Side-chain choices in a minibinder against a Lactobacillus hydrolase

One arginine on a helix of the target, an alpha/beta hydrolase from Lactobacillus, meets the starting 66-residue minibinder in three ways: through a salt bridge, hydrogen bonds and packing. Every structure and change in binding described here is computed, not measured.

Target sequence: METKKLEIKNFNQRTYQLQTYTVKSDRAPLNKPRPLAIVVPGGSFTHLSVKEGEPVALAYVSRGFNACVVSYNLLQDEGKIYPDAGLDVLSTVDYYRRHAAEYQIDPDKIMTIGFSAGGHIVSAANYLAAE

Starting binder: SRRDIYVNDEDIILDAVIDIHPGASDDELKARAIEIALDVFQDVFFDGEDPEEALRRVLAEYRRRH

The predicted pose of the binder on its target:
Amino acid sequence: METKKLEIKNFNQRTYQLQTYTVKSDRAPLNKPRPLAIVVPGGSFTHLSVKEGEPVALAYVSRGFNACVVSYNLLQDEGKIYPDAGLDVLSTVDYYRRHAAEYQIDPDKIMTIGFSAGGHIVSAANYLAAE
Amino acid sequence: SRRDIYVNDEDIILDAVIDIHPGASDDELKARAIEIALDVFQDVFFDGEDPEEALRRVLAEYRRRH
Repeated sequence: METKKLEIKNFNQRTYQLQTYTVKSDRAPLNKPRPLAIVVPGGSFTHLSVKEGEPVALAYVSRGFNACVVSYNLLQDEGKIYPDAGLDVLSTVDYYRRHAAEYQIDPDKIMTIGFSAGGHIVSAANYLAAE
Repeated sequence: SRRDIYVNDEDIILDAVIDIHPGASDDELKARAIEIALDVFQDVFFDGEDPEEALRRVLAEYRRRH
């Protein structure tokens, strides 16, 4: 399993962090693209829950997914939670779709999972995607 | 979009787990919701099941076991 910590920009050019968890194989049949789980941790809008990030991502990886954890924009990061936290999630979907081969994921099989504040951010992302 | 599937704390999965396990801690409720969502999305993404049908079937089975 390869892991990366990325600093990337959302659609508003605001920076957020993305922790990736990627299982790759060059040998058939294990070289098939995996579905992606985008984990959106809770905690509060002022911090991220450690137990709702990597442990959740690794649970999905163990079941045949690739995964990531979104360190979305928080209140103390000099800005608004809305829309940028939701745009962090949507920009992560777009990033993985553009880089699907690199991460060995199926760009049509992407899910998001969020709890507490992370759940509200996932809901905001879905609203923004519909606009 | 229809391709973007999500689970949150306002989801039908978490409500079902709270109903079945009313005395459970927040950590236990979340762990069970994560497991149920995993079972659903495995069936959706690996077996091609309709998301709503997979959710209904997985929740019905979960209720019978608990």

That arginine is the target's Arg63, and it faces Leu38, Asp39 and Gln42 on the binder's second helix. Mutations always refer to the binder. Each variant is made from, and compared with, the template, meaning the best design so far.

1. Would the V7R and Q42W variant be predicted to bind less well than the starting template? Yes, far less well. Val7, on the binder's strand, only grazes target Thr112, but Gln42 hydrogen-bonds to both the backbone and side chain of target Arg63. Tryptophan probably cannot reproduce those bonds, although the variant has no reliable pose and either mutation could be responsible.

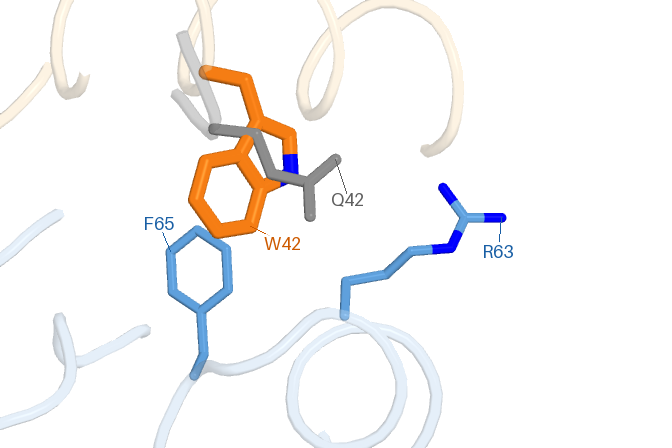
Q42W beside target Arg63 and Phe65, with the old side chain gray, the new one orange and target residues blue. Only one of the repeated predictions is pictured each time, with dashes for its possible hydrogen bonds; some don't hold up in repeat predictions, and the text doesn't count them.

2. What would you expect F45W to do to binding, if anything? Probably weaken it greatly, the prediction says. Phe45, on the binder's second helix, nestles among target Pro35, Phe65, Lys109, Ile110 and Met111. With tryptophan the binder cannot be placed with confidence, which suggests that this largely nonpolar pocket has no room for a double ring.

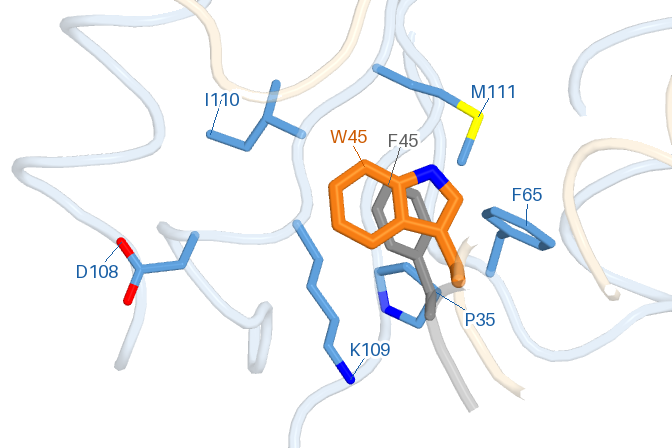
F45W among target Pro35, Phe65, Lys109, Ile110 and Met111.

3. If you tried I34M, what outcome would you anticipate? Essentially no change in predicted binding, so the template stays. Ile34, on the binder's second helix, rests against target Phe115. Methionine keeps that contact and also reaches target Val56, Ala59 and Tyr60, while binder Leu38 loses target Phe65. That loss, or the cost of ordering a flexible chain, may cancel the added packing.

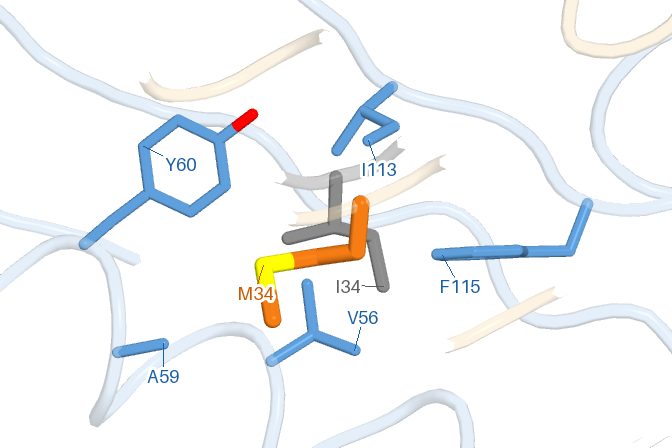
I34M with target Val56, Ala59, Tyr60, Ile113 and Phe115.

4. Which word describes the modelled effect of L38M on binding? Decline. The binder's Leu38 lies against target Ala59, Tyr60, Arg63 and Phe65, whereas the methionine variant yields no trustworthy pose. Both side chains are nonpolar and similar in size, so leucine's branched shape is probably what suits this surface.

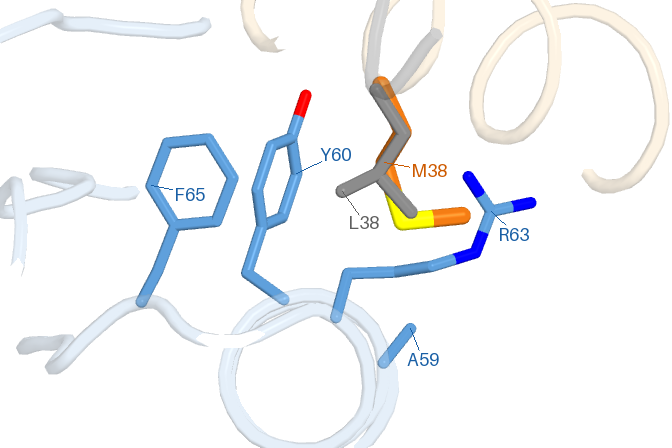
L38M with target Ala59, Tyr60, Arg63 and Phe65.

5. Would the I5Y and D9L variant bind less well than the template? No, it is predicted to bind far better, and it becomes the new template. On the binder's strand, Ile5 only brushes target Ile110 and Thr112; Tyr5 makes backbone hydrogen bonds with both and packs against target Met111. In the binder's first helix, Asp9 has no lasting partner; Leu9 covers target Ile113 and Phe115 and bonds to the backbone of target Gly114. Together the mutations appear to fasten the binder along a target strand, though this variant cannot divide the credit.

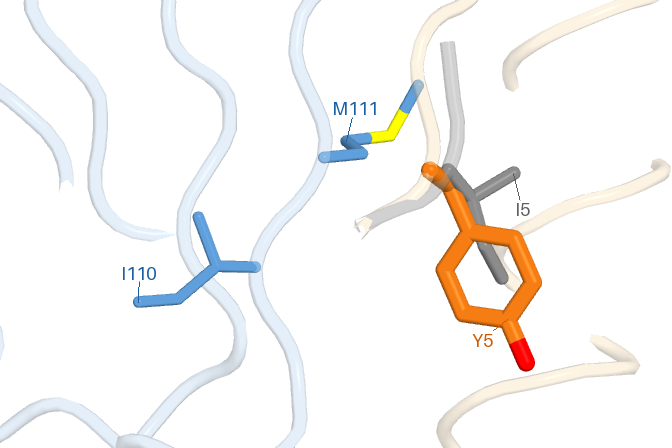
I5Y beside target Ile110 and Met111.

6. What would you expect Y5S with K30F to do to binding? Weaken it greatly, by the computation. Serine removes the binder's ring from target Met111, and phenylalanine cannot form the salt bridge that Lys30, on the binder's second helix, makes with target Glu52. Either loss could matter, and no dependable pose emerges to separate them.

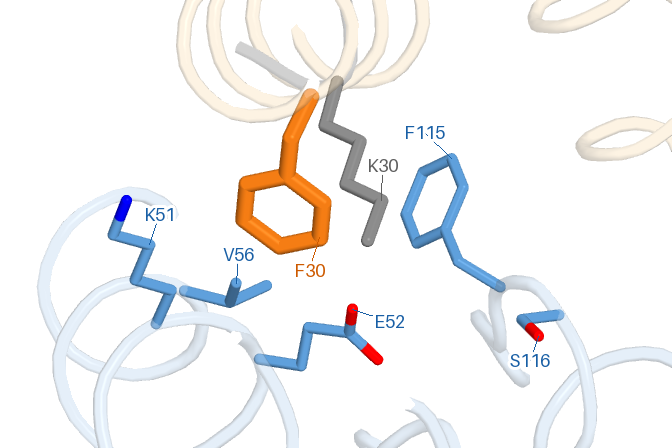
K30F with target Lys51, Glu52, Val56, Phe115 and Ser116.

7. If you tried K30L alone, what would you anticipate? A decline in predicted binding. Like the lysine it replaces, leucine touches target Glu52 and Phe115, but the salt bridge to Glu52 is gone. Since the packing survives, the missing positive charge is the likely cause.

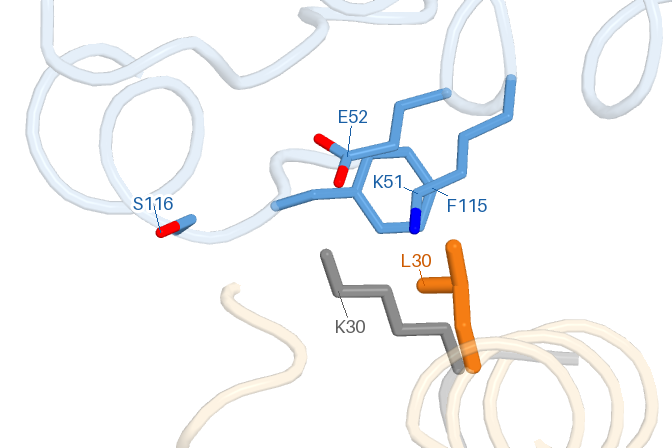
K30L with target Lys51, Glu52, Phe115 and Ser116.

8. What is the computed consequence of L9K with D27N? Decline, and a steep one. Binder Lys9 keeps none of leucine's hold on target Ile113, Gly114 and Phe115. On the binder's second helix, Asn27 offers target Lys51 a hydrogen bond in place of a salt bridge. The pose shifts, and binder Tyr5 loses its backbone pairing. A charge facing a nonpolar patch is a plausible cause, but neither mutation is tested alone.

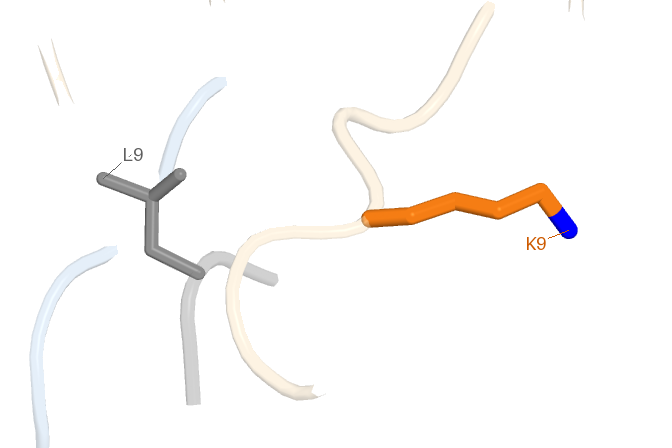
L9K, with the old binder laid onto the new pose and no target residue near enough to draw.

9. Would the Y5L and A37R variant bind less well than the template? Yes, far less well in the prediction, which leaves its placement uncertain. Leucine replaces the ring that lies on target Met111. Ala37, on the binder's second helix, scarcely reaches target Tyr60 and Ile113, and a long, charged arginine may crowd that space. The blame could lie with either mutation.

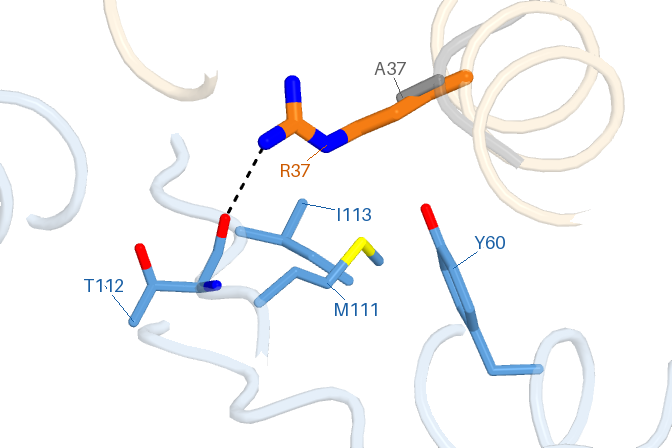
A37R with target Tyr60, Met111, Thr112 and Ile113.

10. What, if anything, should E10R with F46M do to binding? They are expected to weaken it sharply. Glu10, in the binder's first helix, hydrogen-bonds to the backbone of target Ser116, while Phe46, in its second, covers target Pro35, Gly64 and Phe65. Reversing the charge may break the bond, and methionine may cover less than a flat ring does. Without a credible pose, both remain guesses.

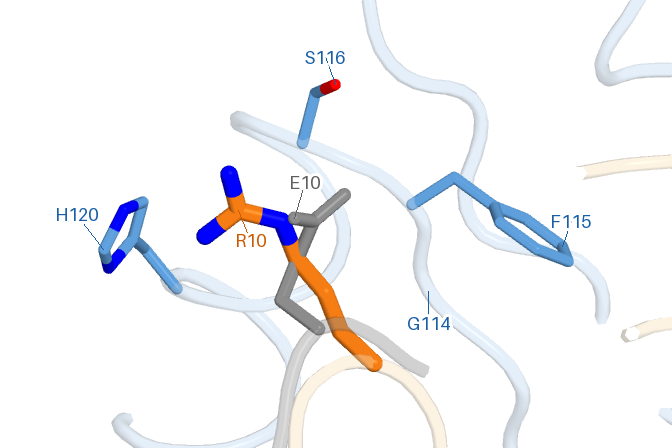
E10R with target Gly114, Phe115, Ser116 and His120.

11. Suppose you tried F45Y: what would follow? A large decline in modelled binding, with no convincing pose. Tyrosine adds only a hydroxyl to the ring held by target Pro35, Phe65, Lys109 and Met111. That group may clash or be buried without a partner, which agrees with the tight fit suggested by F45W.

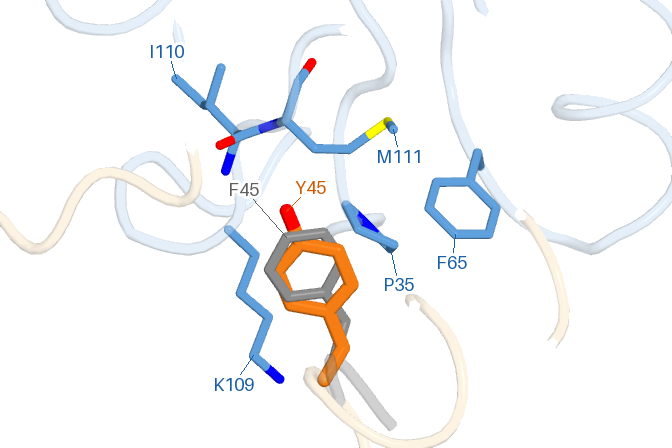
F45Y among target Pro35, Phe65, Lys109, Ile110 and Met111.

12. What verdict sums up the predicted effect of Y5I on binding? Decline. Isoleucine merely skims target Ile110, Met111 and Thr112, and the backbone bonds at this position disappear. Binder Arg2 also loses its salt bridge to target Asp108. Because the binder keeps Leu9, this reversal isolates a contribution from Tyr5, whose ring probably helps hold the strand in place for pairing.

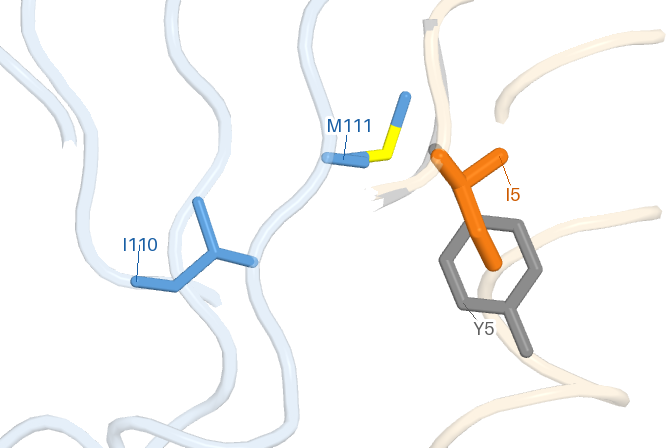
Y5I beside target Ile110 and Met111.

13. Would the I34F variant bind less well than the template? No, it is predicted to bind better, and the mutation is carried forward. Binder Ile34 touches target Val56 and Phe115; phenylalanine keeps both, adds target Ile113 and makes a backbone hydrogen bond to target Tyr60. The binder's Glu10 and Leu14 also settle against target Phe115. Since methionine brings no gain in the starting template, a rigid ring may fill this hollow better than a flexible chain.

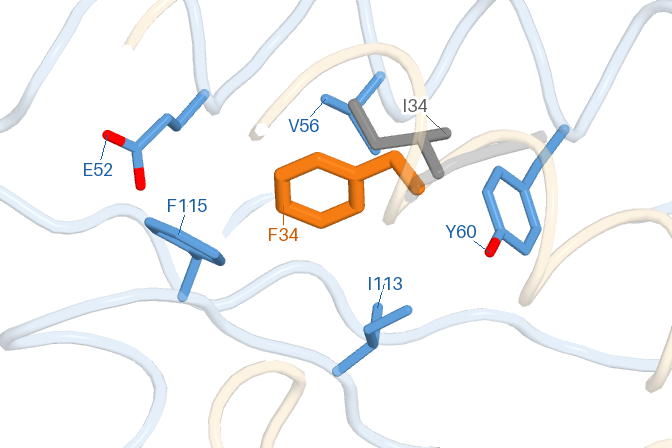
I34F with target Glu52, Val56, Tyr60, Ile113 and Phe115.

14. How would you expect E10Q with L38Y to affect binding? The prediction is a severe weakening, with no secure pose. Binder Glu10 rests on target Phe115 and Ser116, and binder Leu38 on target Tyr60, Arg63 and Phe65. Tyrosine may be too bulky where even methionine fares worse, but removing the charge at position 10 could also contribute.

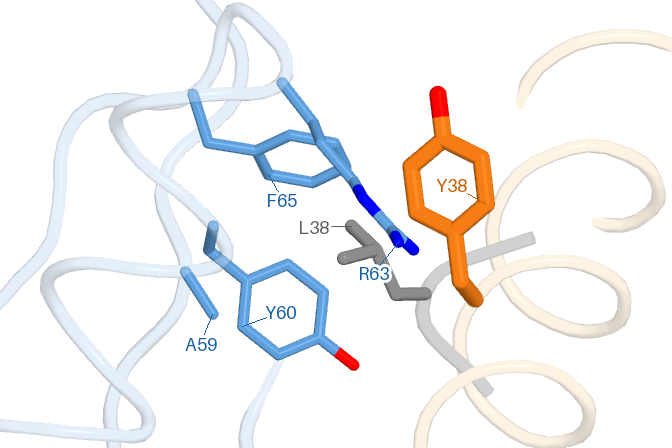
L38Y with target Ala59, Tyr60, Arg63 and Phe65.

15. If you put K30W into the binder, what would you anticipate? A large drop in computed binding. Tryptophan keeps lysine's packing against target Glu52 and Phe115 and adds target Val56, but forfeits the salt bridge. Binder Tyr5 also loses a hydrogen bond to target Thr112. As with K30L, packing seems no substitute for charge, and the extra bulk may disturb the strand.

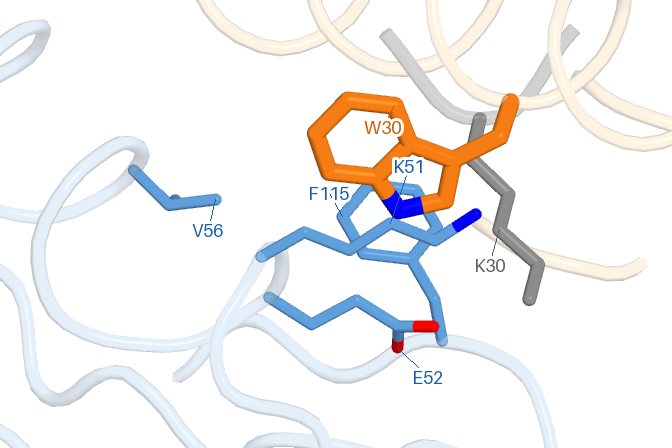
K30W with target Lys51, Glu52, Val56 and Phe115.

16. Which word fits the predicted consequence of N8Q? Decline, by a wide margin. Asn8, on the binder's strand, hydrogen-bonds to target Ser123 and the backbone of target Gly119. Glutamine finds no stable contact, and binder Tyr5 loses its packing with target Met111 and its pairing with target Thr112. The amide is unchanged, so one extra methylene probably carries it out of position.

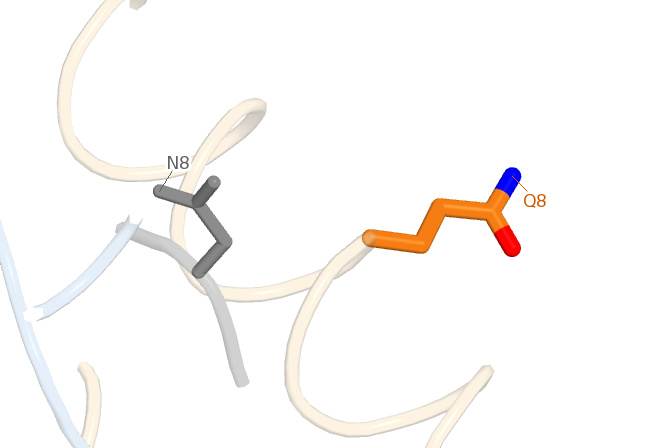
N8Q, with the old binder overlaid on the new pose and no target residue close enough to show.

17. Would the N8L variant bind less well than the template? Yes, less well, as modelled. Leucine is close to asparagine in size, but its side chain cannot hydrogen-bond to target Gly119 or Ser123 and holds no steady contact. The pose shifts, and binder Tyr5 again unpairs from target Thr112. Position 8 seems to need both polarity and short reach; the contacts do not clearly explain why glutamine fares worse.

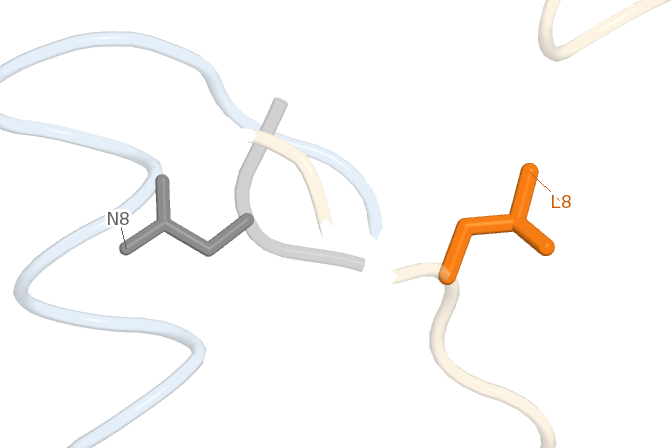
N8L, with the old binder superimposed on the new pose and no target residue within drawing distance.

18. What would you expect F45L to do to the strength of binding? Reduce it greatly, according to the prediction, and no reliable pose remains. Leucine is nonpolar but probably too small to span the pocket from target Pro35 and Phe65 to Ile110 and Met111. Larger, more polar and smaller replacements all fare far worse, pointing to a close match with phenylalanine.

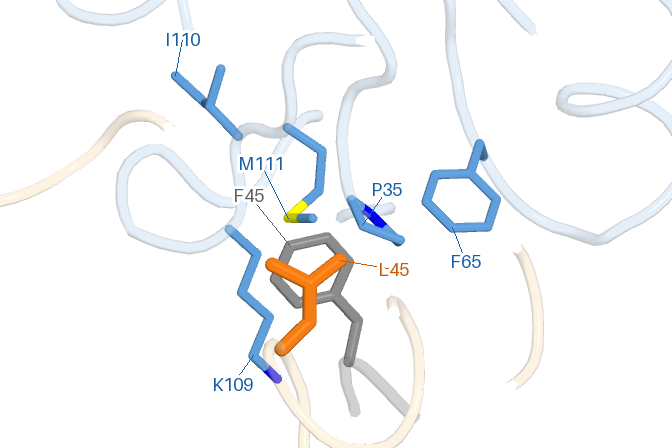
F45L among target Pro35, Phe65, Lys109, Ile110 and Met111.

19. If you tried D4V, what outcome would you anticipate? A large improvement in predicted binding, making this the new template. Asp4, in the loop before the binder's strand, forms a salt bridge with target Arg97. Valine gives that up to pack against target Val93 and Ile110, while the backbone of binder Arg2 gains a hydrogen bond to target Arg97. Covering this nonpolar patch is apparently worth more than the charge pair.

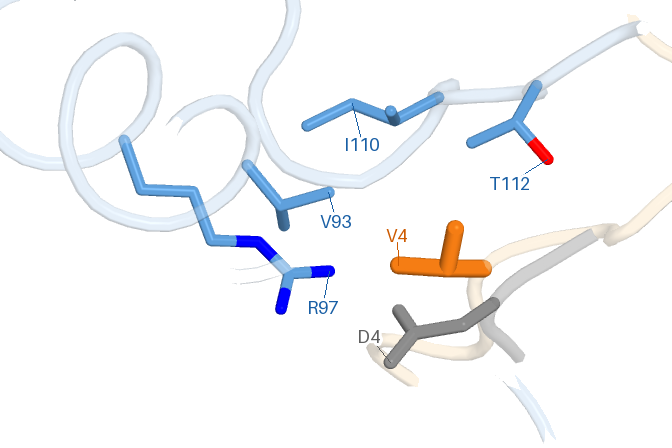
D4V with target Val93, Arg97, Ile110 and Thr112.

The best design overall carries D4V, I5Y, D9L and I34F. Its interface is modelled with confidence, and it is predicted to bind far better than the start.

Final binder: SRRVYYVNLEDIILDAVIDIHPGASDDELKARAFEIALDVFQDVFFDGEDPEEALRRVLAEYRRRH

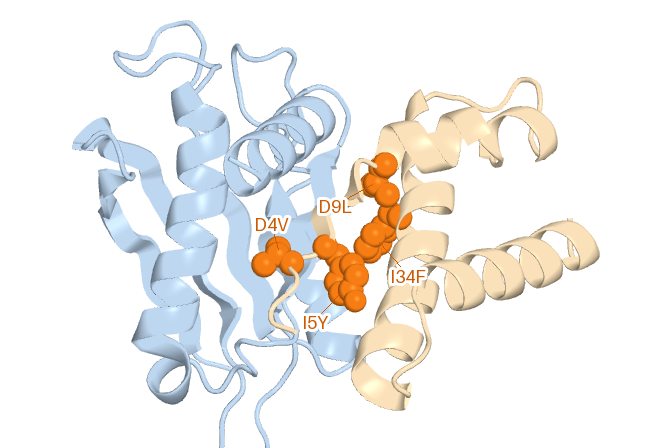
The whole final complex, with the target pale blue, the binder pale orange and the side chains that differ from the start as orange spheres.

For this target, the predictions favor a binder whose backbone pairs with the target strand from Ile110 to Gly114, supported by largely nonpolar side chains: valine at binder position 4, tyrosine at 5 and probably leucine at 9. Position 8 is best served by asparagine, whose short amide reaches target Gly119 and Ser123.

On the binder's second helix, they favor phenylalanine at 34 and 45, leucine at 38, and lysine at 30 opposite target Glu52. The binder's Asp27, Asp39, Gln42 and Phe46 also make contacts, though none is tested alone. The predictions argue against trading the charge at 30 for bulk, lengthening or removing the amide at 8, and reshaping the side chains at 38 and 45, where even conservative mutations are costly.